Biochemist: The target is an HPt domain-containing protein from Bacillota: MQTFKEIFEAYGADYETTMERFMGSEETYREFLDMLFDDDNLANLGEAIESGNLDMAFEAAHTLKGVAGNMGLKRLYEAVCDMVDPLRRREQRNDYDVLYESVKTEFHEVDKLRQSLKKGERI

The starting nanobody, numbered sequentially along its chain, is: QVQLVESGGGLVQAGGSLRLSCAASGFTLRIGIVYWYRQAPGKEREWVAAILNKSDKTEYADSVKGRFTISRDNAKNTVYLQMNSLKPEDTAVYYCYVLLLGSYWGQGTQVTVSA

Structure prediction before any mutation:
Amino acid sequence: MQTFKEIFEAYGADYETTMERFMGSEETYREFLDMLFDDDNLANLGEAIESGNLDMAFEAAHTLKGVAGNMGLKRLYEAVCDMVDPLRRREQRNDYDVLYESVKTEFHEVDKLRQSLKKGERI
Amino acid sequence: QVQLVESGGGLVQAGGSLRLSCAASGFTLRIGIVYWYRQAPGKEREWVAAILNKSDKTEYADSVKGRFTISRDNAKNTVYLQMNSLKPEDTAVYYCYVLLLGSYWGQGTQVTVSA
């Protein structure tokens, strides 16, 4: 049986720094994780990249960066930063789809974290 | 679309009181975390108080503890900052900040405390 802290830190995130931001409420953190996966920001980023709309891509990526930062999801945060930096300048690049795939990979790892945090309570 | 509107600022003499409001529209504050920050001219923005809306847990900066009280009214989707025993050093623009999934800032409301 693993605690929330053990699961969160096994993912590679800093429990104390993150929970201070959430006023110590693990339940609020879980609710925010569920909201993240009900939200369309990842899909919106993908659509913007596919259509070449760099304004929309920046907006979606910047939103994901803020959320990942707020929630202490540092691997996702770093993957999104790799997109946000050139998108802020509206740079024309051939590799935004490759960078997006990295963001999707880390987003899926966050979903695994989310599911683990739900199951860790039952044992 | 999400909006935060602060109100209740103004000019007040030292020792007086003001109540600031932060009204949210476009989303519910039921499970978010609301912060008050302030920024005096020429200084960095500093944290003042926070409330976890679901449990009513509150925290305060040392400089305002015992004088300021943060509270909420979910029916009005509004958070309040009751400021008592105001001092000239409390003079600042006060900002409401909401952590929900994203980060949302209000436009700020001016509080001026005269000697």

How does it sit?

Structural biologist: All structures and binding effects here come from calculation, not experiment. The nanobody's Ile33, Ala50, Leu52, Lys57 and Glu59 gather around Met23 in a target loop. Tyr35 hydrogen-bonds to the backbone of target Arg21, and Lys54 pairs with target Glu31. In CDR3, leucines 99 to 101 cover a largely hydrophobic helical surface that includes target Phe22, Phe32, Met35, Leu36 and Val67.

Biochemist: What happens with Ile31 to Asn in CDR1, plus Leu100 to Thr and Gly102 to Gln in CDR3?

Structural biologist: Ile31 grazes target Glu31, Phe32 and Met35, Leu100 packs against the latter two, and Gly102 brushes target Val67 and Asn70. The variant is a predicted gain and becomes the running best. Gln102 reaches target Thr63, perhaps offsetting the reduced packing at 100 and a lost hydrogen bond from Ser103 to target Asn70.

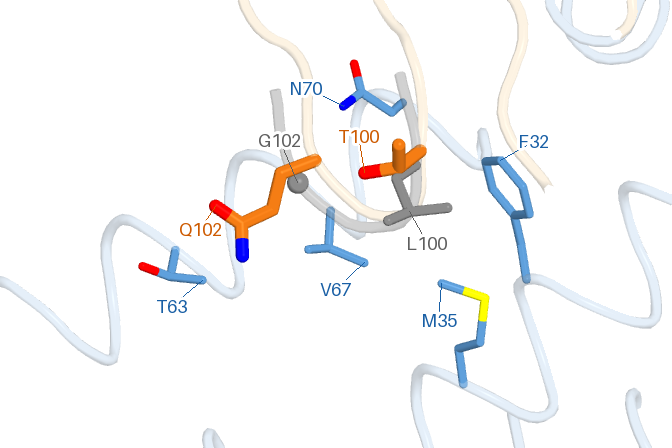
Gly102 to Gln and Leu100 to Thr near target Phe32 and Thr63, with old side chains gray, new ones orange and target residues blue. Only one of the repeated predictions is pictured each time, with dashes for its possible hydrogen bonds; the text follows the consensus of the predictions, so the two can differ.

Biochemist: And Thr100 to Tyr with Leu101 to Ala?

Structural biologist: Thr100 skims target Phe32, while Leu101 rests on target Met35, Leu36, Asp39 and Val67. Binding becomes far less likely, by the model, and no reliable pose emerges. Alanine probably leaves that patch uncovered, though tyrosine's bulk may contribute.

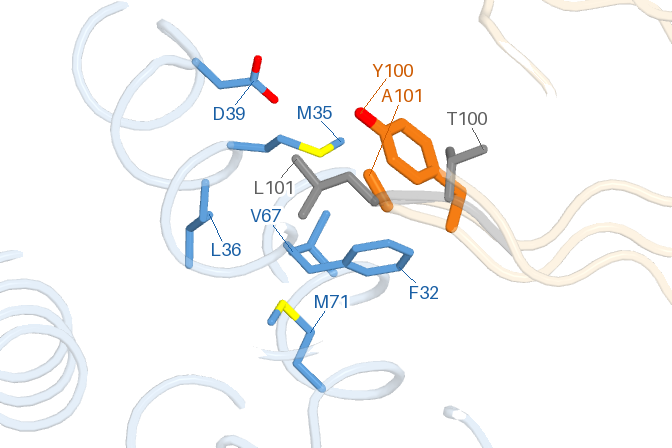
Leu101 to Ala and Thr100 to Tyr, overlaid on the earlier pose near target Phe32 and Leu36.

Biochemist: What about Lys57 to Val in CDR2 with Leu99 to Asn?

Structural biologist: Lys57 lies against target Met23 and hydrogen-bonds to its backbone; Leu99 contacts target Phe22, Phe32 and Asn70. This is expected to be a much weaker binder. Val57 hardly reaches Met23. Asn99 hydrogen-bonds to target Asn70 and the Arg21 backbone but loses Phe32, suggesting that polar bonds poorly replace hydrophobic packing here.

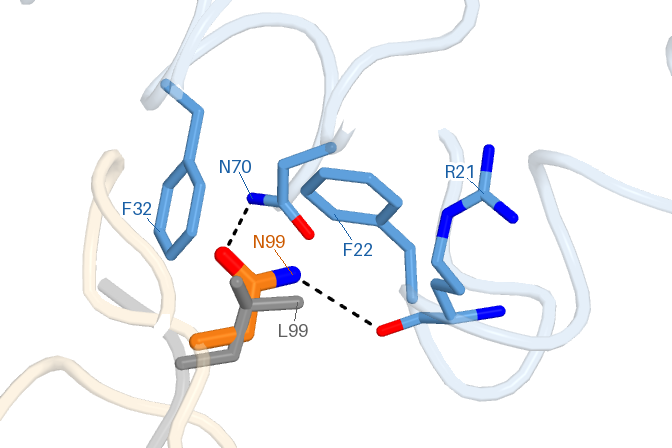
Leu99 to Asn beside target Arg21, Phe22, Phe32 and Asn70.

Biochemist: Tyr35 to Trp, together with Ile51 to Val?

Structural biologist: Tyr35 bonds to the target's Arg21 backbone, and Ile51 just brushes target Met23. The pair is expected to reduce affinity. Trp35 packs against Arg21 and Met23 without that bond, Val51 makes no lasting contact, and Ile33 and Lys57 lose Met23. The larger ring may disturb the fit around this loop.

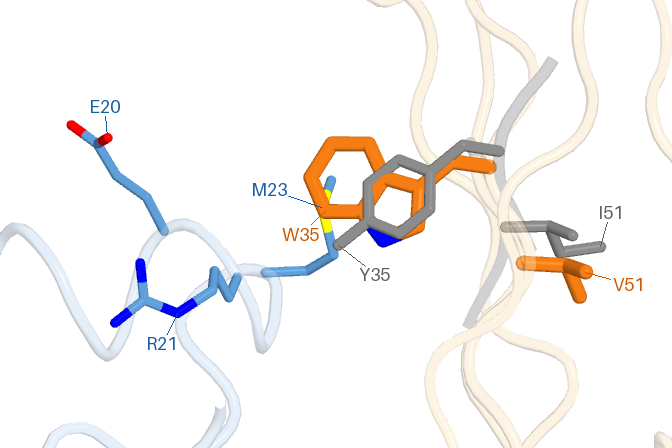
Tyr35 to Trp and Ile51 to Val near target Arg21 and Met23.

Biochemist: How do Ser55 to Arg in CDR2 and Ser103 to Asp in CDR3 fare?

Structural biologist: Ser55 has no lasting contact, and Ser103 grazes target Asn70. Together they are predicted to be advantageous, giving a new running best. Arg55 forms salt bridges with target Glu27 and Glu31, while Asp103 still only grazes Asn70. Charge complementarity is the likelier explanation.

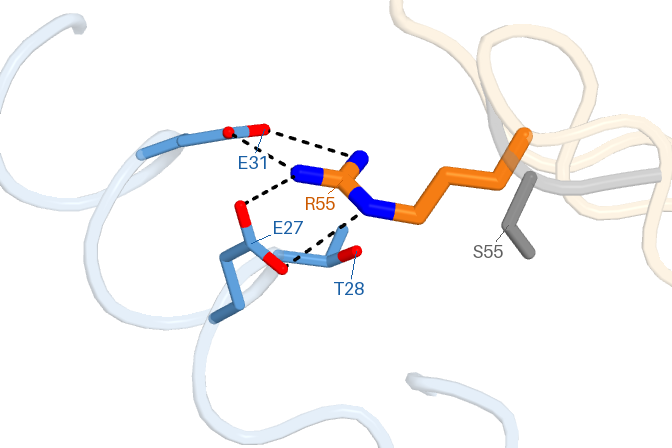
Ser55 to Arg beside target Glu27, Thr28 and Glu31.

Biochemist: What of Leu52 to Asn with Asp56 to Gly?

Structural biologist: Leu52 packs against target Met23 and Thr28; Asp56 has no steady partner. The result is a large predicted loss, with no dependable pose. Removing a hydrophobic contact while making CDR2 more flexible might unsettle the loop.

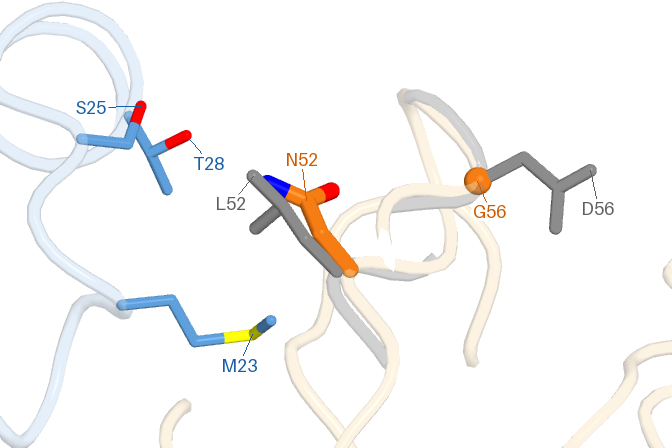
Leu52 to Asn and Asp56 to Gly, overlaid on the earlier pose near target Met23 and Thr28.

Biochemist: Take Ile33 to Thr, Leu52 to Phe and Glu59 to Gln.

Structural biologist: All three original residues touch target Met23, with Ile33 also on target Phe22 and Leu52 on target Thr28. The combination is predicted to be severely damaging. The model cannot place it with confidence, possibly because so much of the methionine's cradle changes at once.

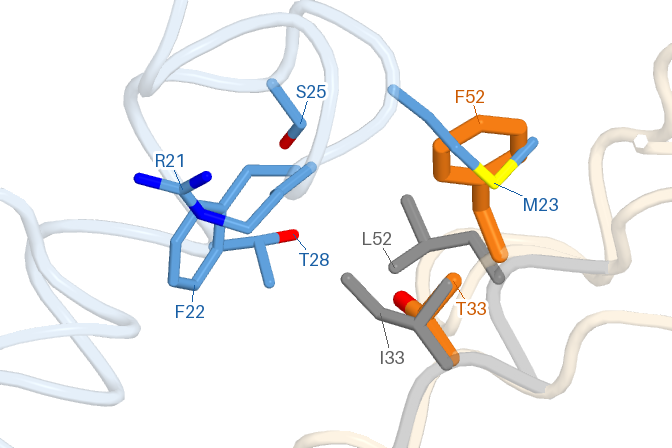
Leu52 to Phe and Ile33 to Thr, overlaid on the earlier pose around target Phe22 and Met23.

Biochemist: And Leu52 to Asn paired with Lys57 to Ser?

Structural biologist: Leu52 covers target Met23 and Thr28, and Lys57 bonds to the Met23 backbone. Predicted affinity is about unchanged, so the running best stays. Asn52 still packs against Met23, which Ser57 only skims. Ile33 gains target Thr28 and Phe32, and Asn31 gains target Met35, perhaps compensating. Asparagine at 52 can therefore be accommodated in some settings.

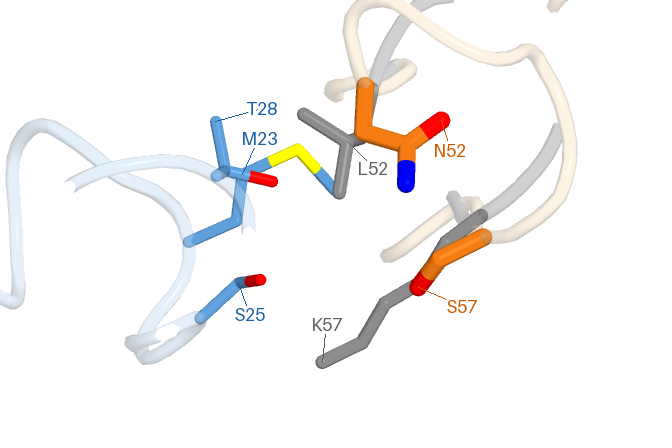
Leu52 to Asn and Lys57 to Ser near target Met23 and Thr28.

Biochemist: Suppose we take Arg55 to Leu, Lys57 to Leu and Leu101 to Tyr?

Structural biologist: Arg55 pairs with target Glu27 and Glu31, Lys57 bonds to target Met23, and Leu101 covers the patch around target Leu36. This variant is less likely to bind, by the model. Tyr101 adds target Phe32 and a hydrogen bond to target Asp39, and Leu57 packs against Met23. Leu55 loses both salt bridges, which may outweigh those additions.

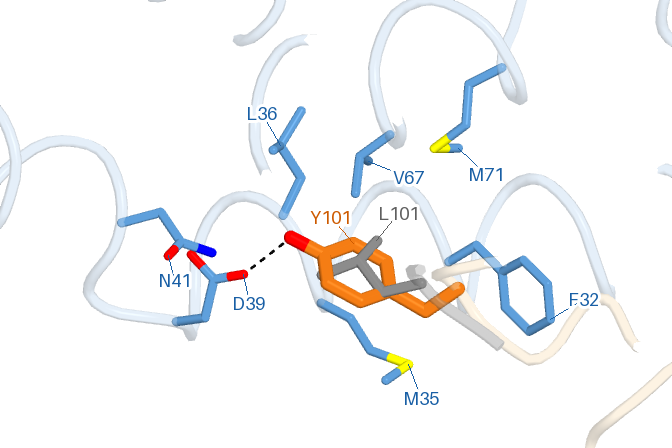
Leu101 to Tyr among target Phe32, Met35, Leu36 and Asp39.

Biochemist: What about Arg55 to Leu with Leu101 to Val?

Structural biologist: The same salt bridges and hydrophobic patch are involved. Affinity is expected to fall sharply. Leu55 merely brushes target Ser25, and Val101 keeps target Met35 and Val67 but loses Leu36 and Asp39. Valine seems too short, compounding the loss of charge.

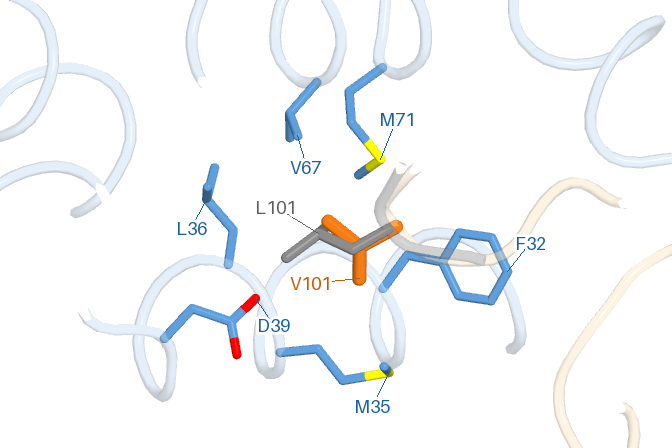
Leu101 to Val facing target Met35, Leu36, Asp39 and Val67.

Biochemist: Ala50 to Phe, Ile51 to Phe and Glu59 to Met, all in CDR2?

Structural biologist: Ala50 and Glu59 sit against target Met23, which Ile51 lightly touches. A large loss is predicted, and no convincing pose appears. Two added rings may overcrowd the region around the methionine.

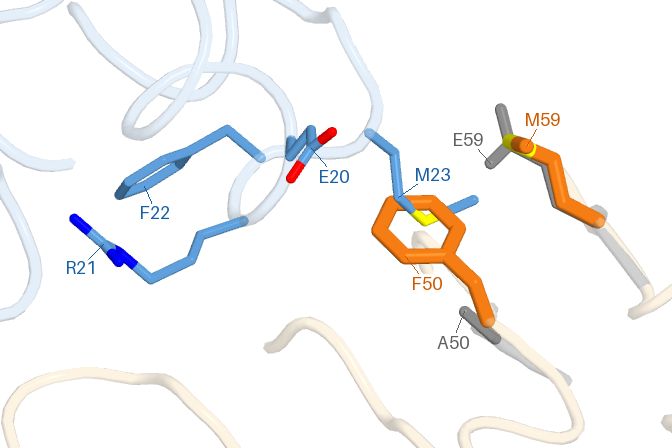
Ala50 to Phe and Glu59 to Met, overlaid on the earlier pose near target Met23.

Biochemist: How about Tyr35 to Asn with Leu101 to Ile?

Structural biologist: Tyr35 bonds to the target's Arg21 backbone, and Leu101 spans target Met35, Leu36, Asp39 and Val67. The model makes binding far less likely and leaves the pose unresolved. Asparagine may be too short for that bond, and isoleucine's earlier branching may fit the patch poorly.

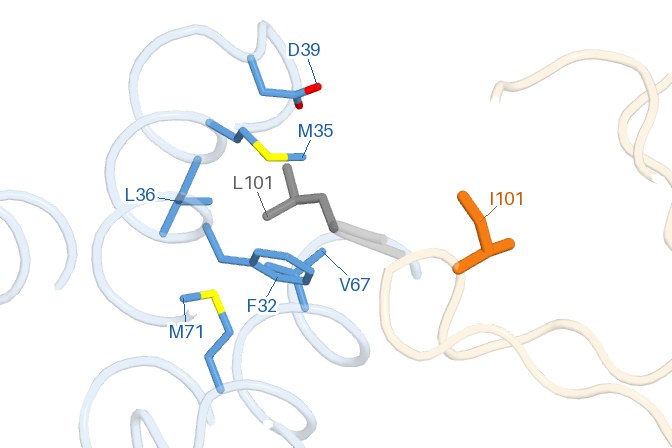
Leu101 to Ile, overlaid on the earlier pose near target Met35, Leu36 and Val67.

Biochemist: And Lys57 to Leu, Thr100 to Leu and Asp103 to Ser?

Structural biologist: Lys57 bonds to target Met23, Thr100 skims target Phe32 and Met35, and Asp103 grazes target Asn70. The set is predicted to be tolerated, without displacing the running best. Each new residue touches the same partners lightly, and Leu101's backbone gains a hydrogen bond to Asn70. These positions appear permissive.

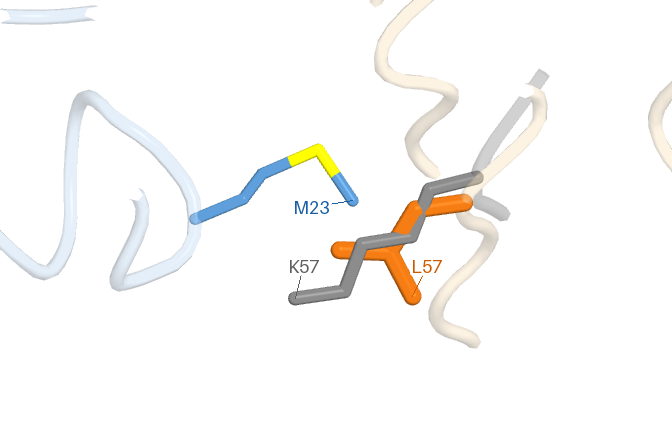
Lys57 to Leu beside target Met23.

Biochemist: What comes of Ile33 to Gly, Ile51 to Phe and Leu101 to Phe?

Structural biologist: Ile33 packs against target Phe22 and Met23, Ile51 brushes Met23, and Leu101 covers the patch around target Leu36. A far weaker binder is expected, with no trustworthy pose. Glycine removes a central hydrophobic side chain, though either new ring could also interfere.

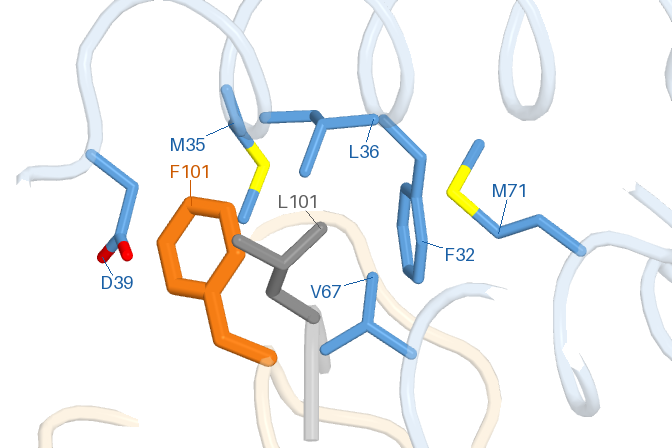
Leu101 to Phe, overlaid on the earlier pose near target Met35, Leu36 and Val67.

Biochemist: What about Asp56 to Gly with Lys57 to Ser?

Structural biologist: Asp56 has no steady contact, and Lys57 bonds to the target's Met23 backbone. These substitutions are expected to enhance affinity, and the variant becomes the running best. Gly56 stays clear and Ser57 only skims Met23, so direct contacts don't explain it. The binder may settle differently: Leu52 loses target Thr28, Ile33 gains target Thr28 and Phe32, and Leu101's backbone bonds to target Asn70. Ile33 made the same additions in the earlier Ser57 variant.

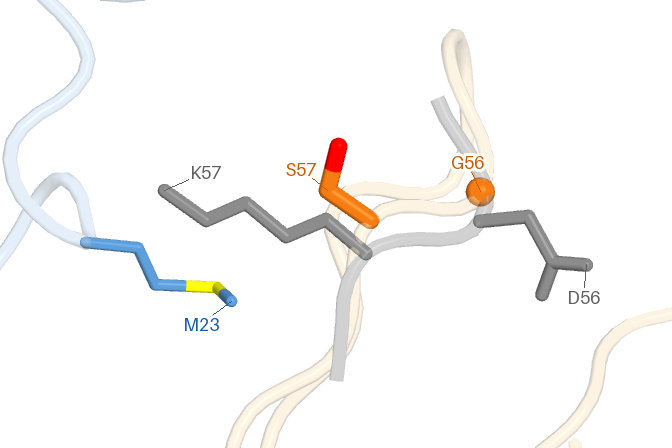
Lys57 to Ser and Asp56 to Gly near target Met23.

Biochemist: Leu99 to Trp with Asp103 to Gln?

Structural biologist: Leu99 nestles against target Phe22, Phe32 and Asn70, and Asp103 grazes Asn70. The pair is predicted to be highly damaging. Trp99 adds target Arg21 and Gln103 packs against Asn70, but Leu101's backbone bond disappears. The extra bulk may shift CDR3.

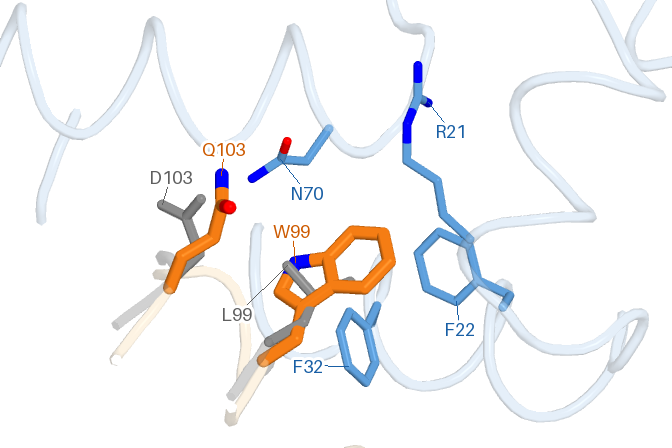
Leu99 to Trp and Asp103 to Gln near target Phe22, Phe32 and Asn70.

Biochemist: And Ile33 to Val with Leu101 to Phe?

Structural biologist: Ile33 now touches target Phe22, Met23, Thr28 and Phe32; Leu101 covers its patch plus Phe32 and bonds to target Asn70. The predicted loss is large. Val33 makes no lasting contact, and Phe101 loses Phe32 and the bond. Leu52 leaves Met23 and Lys54 loses its salt bridge, suggesting a wider shift, although Arg55 gains packing against target Glu31.

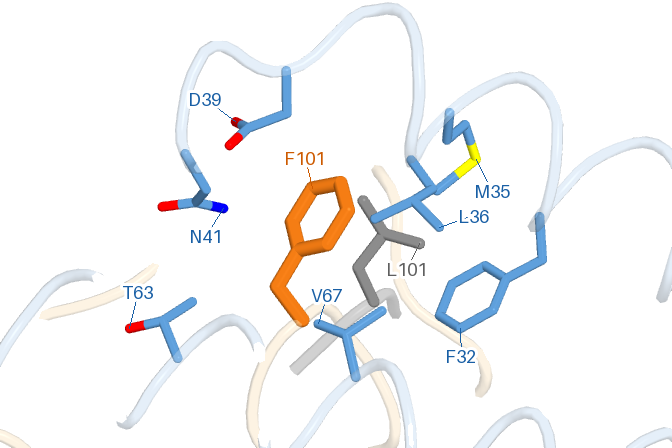
Leu101 to Phe among target Phe32, Met35, Leu36 and Val67.

Biochemist: What of Asn31 to Trp, Gly32 to Glu and Leu52 to Val?

Structural biologist: Asn31 and Gly32 brush target Phe32, Asn31 also skims target Met35, and Leu52 packs against target Met23. Affinity is expected to drop steeply, and the pose is uncertain. Enlarging two CDR1 residues may cause crowding, but their effect can't be separated from valine's.

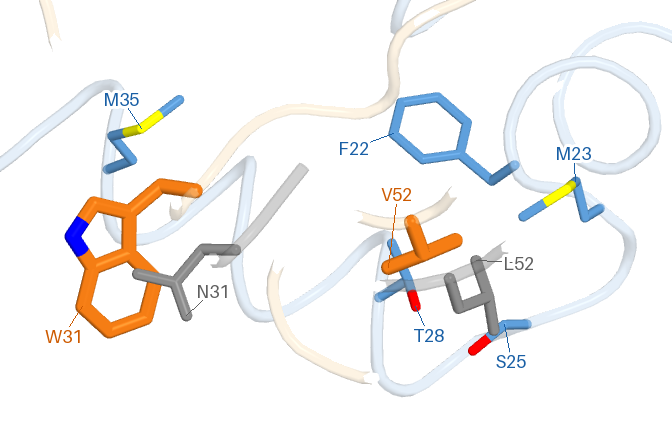
Leu52 to Val and Asn31 to Trp near target Met23, Thr28 and Met35.

Biochemist: Which design is best overall?

Structural biologist: The one carrying Asn31, Arg55, Gly56, Ser57, Thr100, Gln102 and Asp103. It has a confidently modelled interface and is expected to be a much stronger binder than the start: QVQLVESGGGLVQAGGSLRLSCAASGFTLRNGIVYWYRQAPGKEREWVAAILNKRGSTEYADSVKGRFTISRDNAKNTVYLQMNSLKPEDTAVYYCYVLTLQDYWGQGTQVTVSA

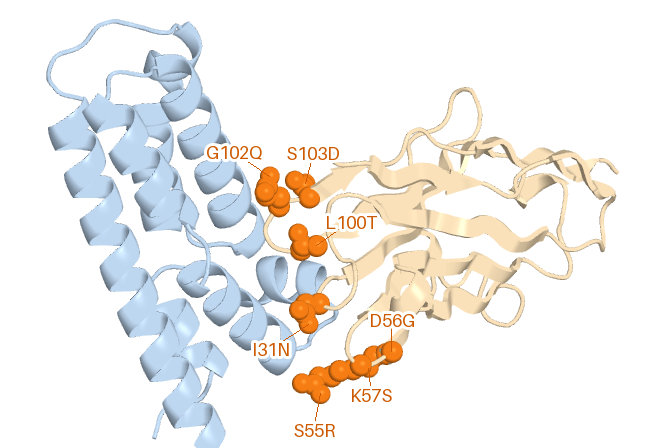
The final complex, with the target pale blue, the binder pale orange and side chains that differ from the start as orange spheres.

Biochemist: So what does this target want?

Structural biologist: The predictions favor well-fitted aliphatic side chains at the core: Ile33 against target Phe22, Met23, Thr28 and Phe32, Leu99 between the two phenylalanines, and Leu101 across target Met35, Leu36 and Val67. Small Ala50, with Leu52 and Glu59, completes the cradle for target Met23.

Around that core, they favor Tyr35 bonding to the target's Arg21 backbone, positive Lys54 and Arg55 facing target Glu27 and Glu31, and Gln102 reaching target Thr63. Small residues at 56 and 57 do well together, while 100 and 103 allow some variety.

Substitutions always came in groups, so individual blame is uncertain. Still, the predictions argue against shrinking 33 or 101, making 99 polar, removing the charge at 55, or crowding the core with aromatic rings, even when those add contacts.